Scientist: The binder covers a stretch of the target's strands, along with the neighbouring loop and short helical turns. The target is a bacterial glyoxalase/fosfomycin resistance/dioxygenase domain-containing protein, and we start from a helical minibinder of 92 residues.

Target: MRIIPYLTFNGNCKEAFALYKDVLGGELFSMSFAEAPEETGMPKDNDLILHACLTVDDFSLMASDCPPGQPYRKPQGVSVSLNVDSVAEAERLFNGLSAGGSVLMPLAKTFWAERFAMFEDRFGIAWMVNCEGAK

Starting binder: SRERARALRREIDEGLDEVEDLYREVSRLLRARGEQALAYDVAKAFYRALHEVYRAVRRSSRGDVEGLEEALVQLRDMRRDLEEILRELRSQ

The two are predicted to dock like this:
Amino acid sequence: MRIIPYLTFNGNCKEAFALYKDVLGGELFSMSFAEAPEETGMPKDNDLILHACLTVDDFSLMASDCPPGQPYRKPQGVSVSLNVDSVAEAERLFNGLSAGGSVLMPLAKTFWAERFAMFEDRFGIAWMVNCEGAK
Amino acid sequence: SRERARALRREIDEGLDEVEDLYREVSRLLRARGEQALAYDVAKAFYRALHEVYRAVRRSSRGDVEGLEEALVQLRDMRRDLEEILRELRSQ
């Protein structure tokens, strides 16, 4: 069994997953509507993503852009948590993902974690960065 | 063995061709009937499943056929599902 978040974007999935690959690393698979067979009815001069998957180690994020003519609903009440082993890595992840977004809790020491942050990136995806540190 | 892995890769290549052909026909019929929203859902499901085949193949190591066998199971499931959809569309 694998639990995999599947995200929906409003036309910017390609840009979002390019950022996520740059910051998180891993291997990116994508299929655009333009690359799909003509029977999907998509114009060939767009960047809309039909399916994307970023795999980091044994974990994946999946996504698509909202198809044309369908309503878009921004994700709410969900966050992707990045648990890391070092402060340097926590800082790199927070700085990379939070740029241009909205920070709810800036990266700082808490009583339960050496570093913790809560924020929304510029694409509307909510994240947590958590570094437990030494005991 | 290497020889078993080569045979499995040939079966995977054939299976990929088969599911692509079935998907194109299903998508064509859905579009012809004006069922665009369903055509998008089928397309998303197809390319997600196709990527799972690639992922299973990549997890195989040289001489290790477990990922290749998993990919074949996935392809057989995709073929069965697409054939069922196609039968339903042709019966309408």

Colleague: The binder's second helix lies across those strands, and its first helix reaches the segment around target E39. Every structure here is a prediction, and the binding verdicts are computed from those structures, not measured.

Scientist: Take H51→S first. In the second helix, binder H51 rests against target F29 and C53. What happens?

Colleague: This is predicted to strengthen binding greatly, and the design becomes the incumbent. Serine keeps the F29 contact and hydrogen-bonds to the target's own H51. Binder K44 also gains a hydrogen bond to target S64, so a smaller side chain may let the helix sit better on the strands.

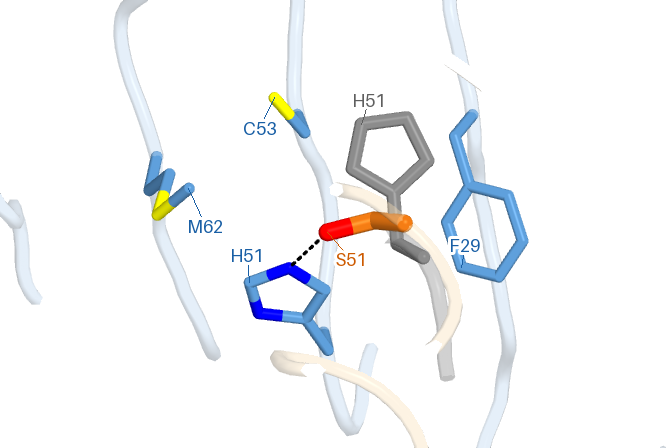
H51→S beside target F29, H51, C53 and M62, with the old side chain gray, the new one orange and target residues blue. Here and below, any dashes link polar atoms that lie close in one sampled model; a bond that most other predictions lack is treated as absent in the text.

Scientist: What about E52→R? Binder E52 forms a salt bridge with target R2 and touches M62.

Colleague: Predicted binding weakens sharply. Arginine finds no lasting partner, and the hydrogen bonds from binder K44 and S51 disappear. Putting a positive charge where an acid paired with R2 probably disturbs the whole patch.

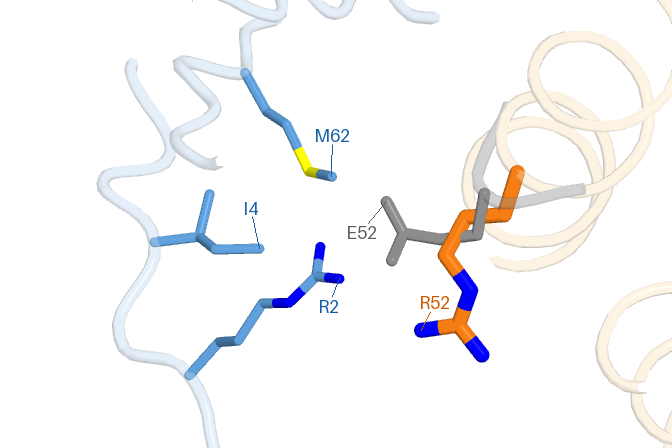
E52→R with target R2, I4 and M62.

Scientist: In the first helix, binder S27 now touches target E38. How does S27→A fare?

Colleague: It is predicted to strengthen binding, giving a new incumbent. Alanine sits against target T40, and binder Y47 reaches target H51, although K44 loses its hydrogen bond. A small, nonpolar side chain that favors helices plausibly suits this close approach.

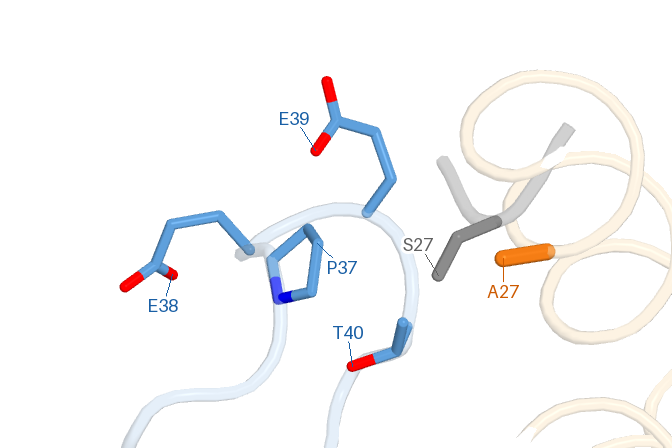
S27→A with target P37, E38, E39 and T40.

Scientist: Binder R48 lies against target Y6, H51 and M62. Does R48→M matter?

Colleague: Predicted binding stays about level, so the incumbent stands. Methionine touches the same residues, suggesting that arginine contributes through its long hydrocarbon stem more than its charge.

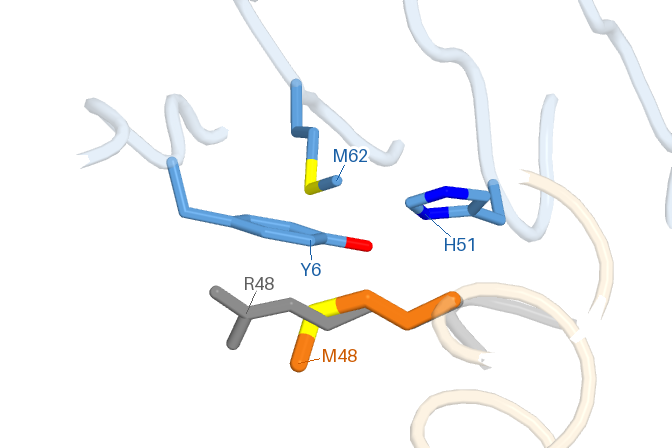
R48→M with target Y6, H51 and M62.

Scientist: And Y47→V? That binder tyrosine contacts target M31, L50 and H51.

Colleague: The replacement is predicted to weaken binding considerably. Valine still reaches those residues, and F29 too, but binder S51 loses its hydrogen bond and binder L50 leaves target F29. A short, branched side chain probably cannot fill the ring's space without shifting the helix.

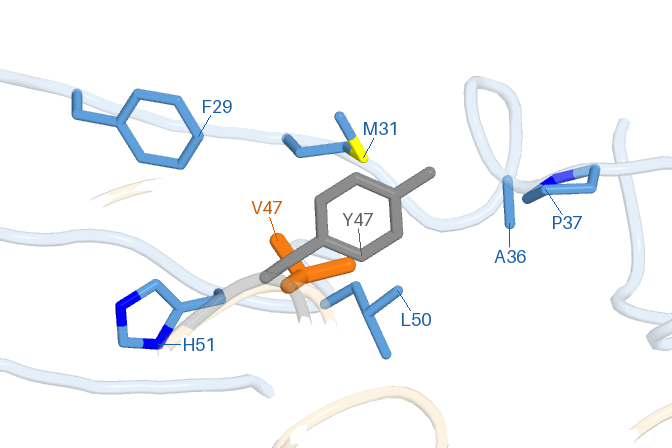
Y47→V with target F29, M31, A36, P37, L50 and H51.

Scientist: Consider A27→K/R31→F/R55→E. Binder A27 touches target T40, and binder R31 meets G41 and hydrogen-bonds to the E38 backbone. Binder R55 lies against target T55 and the like-charged R2.

Colleague: Together they are predicted to weaken binding substantially. Binder K27 gains a salt bridge with target E39, F31 touches E39 and T40, and E55 hydrogen-bonds to T55. However, the backbone hydrogen bond to E38 goes, and binder Y23 and R24 lose contacts along that segment. The first helix may be displaced, though no single replacement can be blamed.

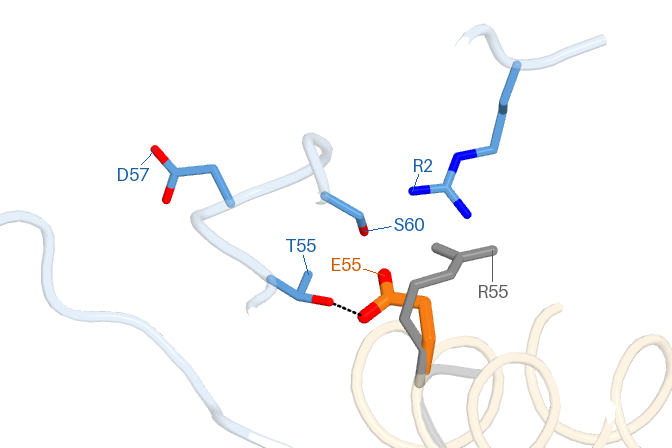
R55→E with target R2, T55, D57 and S60.

Scientist: What does A56→L do? Binder A56, in the second helix, has no regular contact with the target.

Colleague: It leaves predicted binding essentially unchanged. Leucine finds no partner either, so the added hydrophobic surface apparently goes unused.

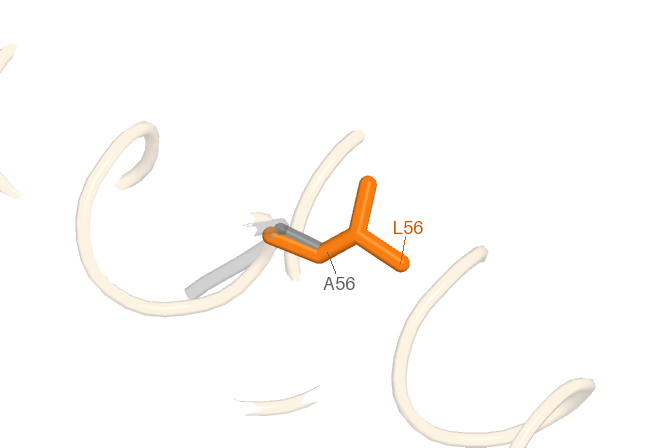
A56→L, with no target residue near enough to draw.

Scientist: Binder D17, in the first helix, also sits clear of the target. How about D17→E?

Colleague: There is no appreciable change in predicted binding. Glutamate keeps the charge and remains away from the interface. The incumbent keeps both A56 and D17.

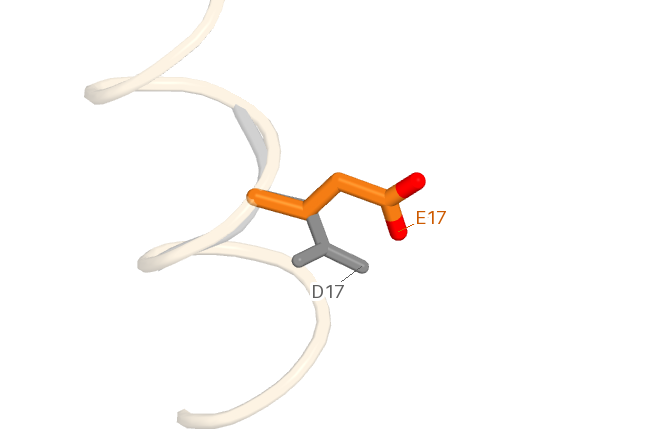
D17→E, with no target residue close enough to show.

Scientist: Suppose the replacement is A27→R, at the binder alanine against target T40.

Colleague: Binding is predicted to weaken markedly. Arginine makes no steady contact, binder Y23 loses target P37 and T40, and binder R24 loses P37. Binder R59 gains a salt bridge with target D58, evidently without compensating. A long side chain seems to push the first helix away, which would also fit the design containing K27.

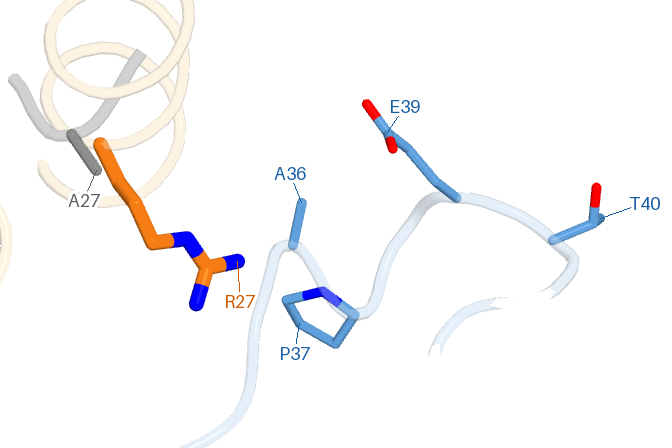
A27→R with target A36, P37, E39 and T40.

Scientist: Then R31→K/R48→M/R59→K? Binder R31 engages the target's E38 backbone and G41, R48 covers Y6, H51 and M62, and R59 has no steady partner.

Colleague: The design is about even with the incumbent in predicted binding and is not carried forward. Binder K31 keeps G41 but lacks the hydrogen bond, M48 preserves the arginine's contacts, and K59 stays free. That hydrogen bond therefore looks dispensable, at least in this combination.

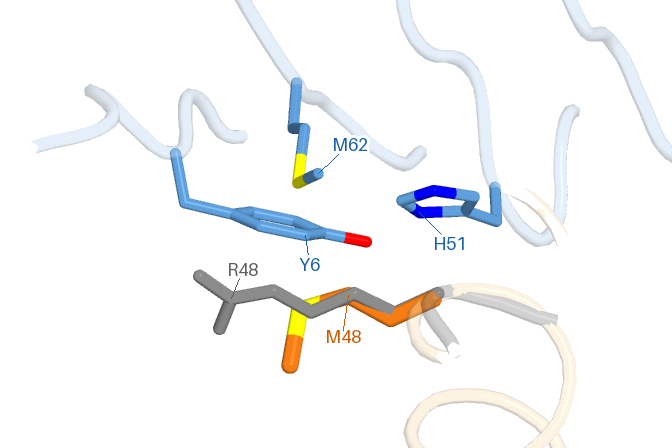
R48→M with target Y6, H51 and M62.

Scientist: Binder Y54 leans on target F29. What comes of Y54→L?

Colleague: Predicted binding holds steady, and tyrosine stays. Leucine also meets F29, so hydrophobic contact seems sufficient here without an aromatic ring.

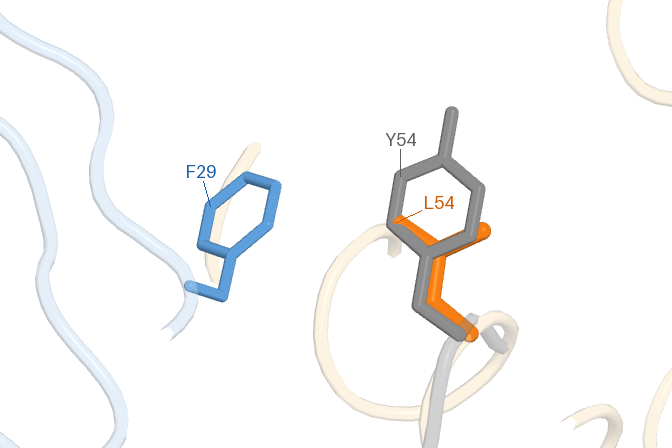
Y54→L beside target F29.

Scientist: How does R24→Q/R48→W/R55→F compare? Binder R24 touches target P37 and forms a salt bridge with E39. Binder R48 meets target Y6, H51 and M62, while R55 adjoins R2 and T55.

Colleague: This combination is predicted to weaken binding a great deal. Binder Q24 keeps only P37, W48 retains the arginine's partners, and F55 spreads over target E27, F29, C53 and T55. Binder L50 loses target F29. The missing salt bridge or crowding by the new rings could be responsible, but their effects cannot be separated.

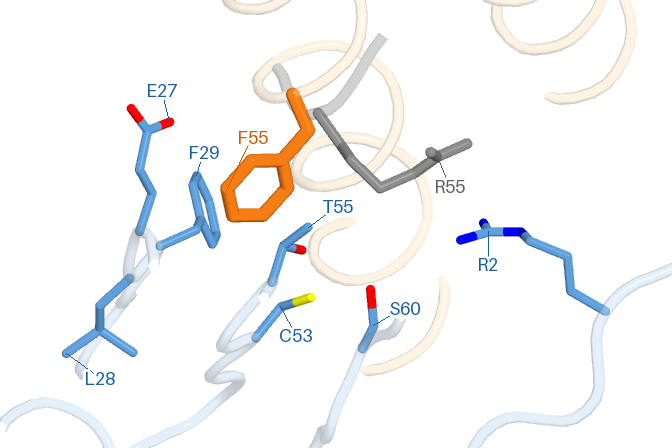
R55→F with target R2, E27, L28, F29, C53, T55 and S60.

Scientist: And R59→K alone? That binder arginine has no lasting target contact in the incumbent.

Colleague: It makes little difference to predicted binding, and the incumbent remains. Lysine offers the same charge and likewise stays unpaired.

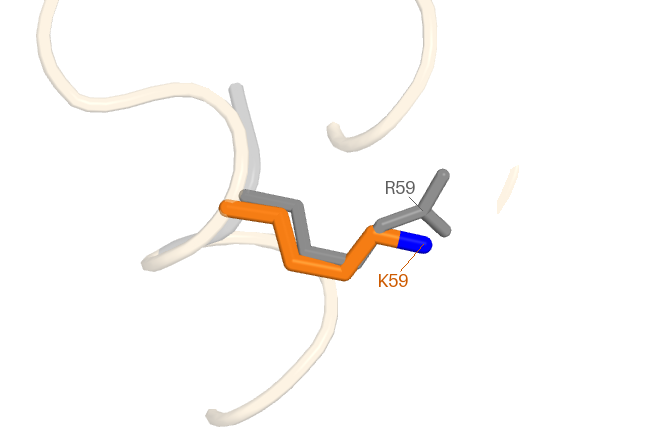
R59→K, with no target residue within drawing range.

Scientist: What about R24→V/Y40→V/R55→W? Binder R24 meets target P37 and pairs with E39, Y40 contacts F33, L50 and P67, and R55 lies by R2 and T55.

Colleague: The set is predicted to weaken binding severely. Binder V24 keeps its neighbours but cannot form the salt bridge, V40 loses target L50, and W55 stays by R2 and T55. Binder K44 also comes off target Y6. Lost charge pairing and a poorer fit are both plausible causes, with neither isolated.

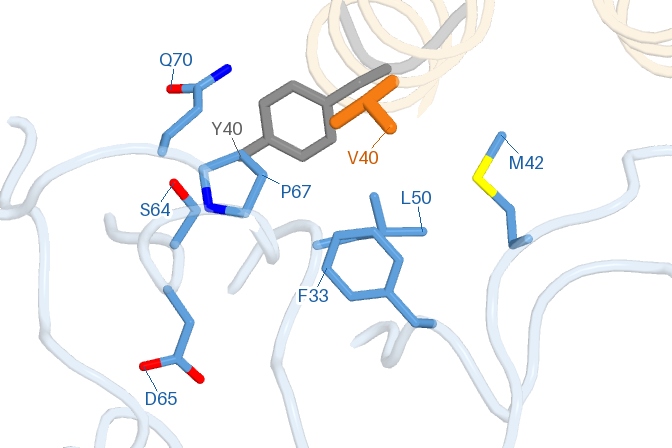
Y40→V with target F33, M42, L50, S64, D65, P67 and Q70.

Scientist: Take Y23→F/A39→V/D64→N. Binder Y23 rests on target P37 and T40, A39 just grazes M42, and D64 sits in a loop without a target partner.

Colleague: These are predicted to strengthen binding, and the design takes over as incumbent. Binder F23 keeps the tyrosine's contacts, V39 meets target T40, and N64 remains free. Binder Q36 gains a hydrogen bond to the T40 backbone, while Y40 trades target L50 and P67 for M42. A snugger nonpolar fit around T40 may explain the gain, though the credit belongs to the set.

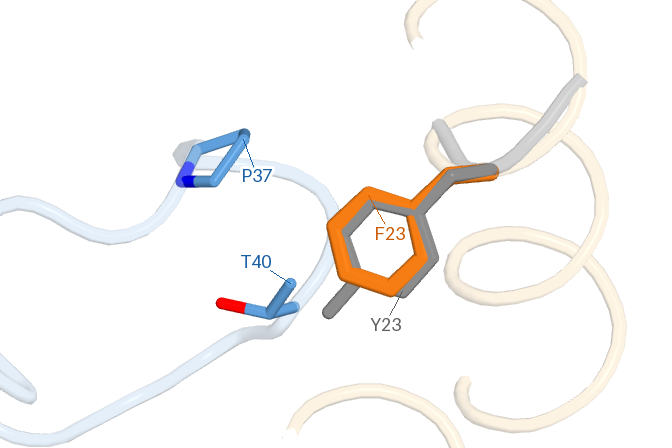
Y23→F with target P37 and T40.

Scientist: Binder Y47 now contacts target F29, M31, L50 and H51. What does Y47→R do?

Colleague: It is predicted to weaken binding strongly. Arginine keeps the others but loses F29, and it brings a charge into a largely hydrophobic patch. Taken with the valine result, this suggests that the position needs the ring's broad, uncharged surface.

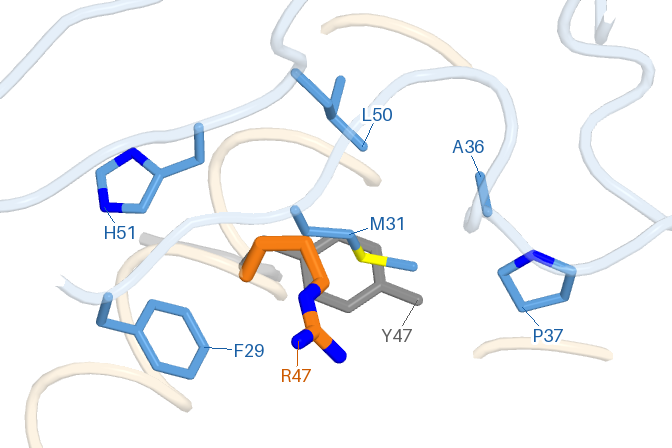
Y47→R with target F29, M31, A36, P37, L50 and H51.

Scientist: Which design comes out best overall?

Colleague: The one carrying Y23→F/S27→A/A39→V/H51→S/D64→N. Its interface is confidently modelled, and its predicted binding is much stronger than that of the starting binder.

Its sequence is: SRERARALRREIDEGLDEVEDLFREVARLLRARGEQALVYDVAKAFYRALSEVYRAVRRSSRGNVEGLEEALVQLRDMRRDLEEILRELRSQ

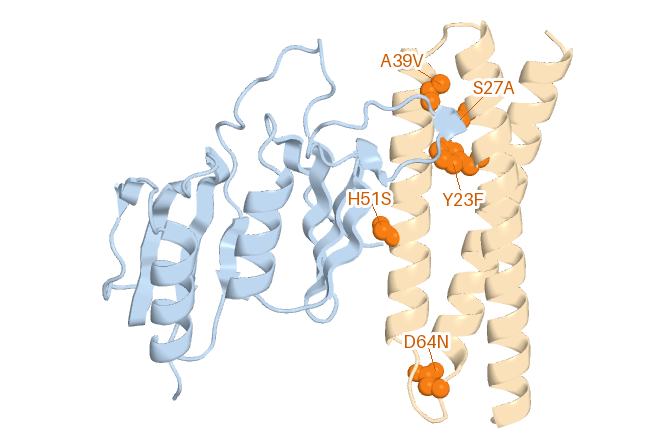
The final complex, with the target pale blue, the binder pale orange and side chains that differ from the start as orange spheres.

Scientist: So what does this target want from a binder?

Colleague: On the strands, the predictions favor an aromatic ring at binder position 47, covering target F29, M31, L50 and H51. They favor a small polar residue at binder 51 to hydrogen-bond with target H51, and an acid at binder 52 facing target R2. Binder 48 accepts arginine or methionine, and 54 accepts tyrosine or leucine.

Around target P37, E39 and T40, they favor a close nonpolar fit, with alanine at binder 27 and, as part of a set, F23 and V39. Binder R24, Y40 and R55 are prudent to keep, although they change only in combinations. That includes R55 despite its like-charged neighbour.

The predictions argue against a long basic side chain at binder 27, valine or arginine at 47, and charge reversal at 52. The replacements at binder 17, 56 and 59, which make no steady target contact, offer no predicted gain.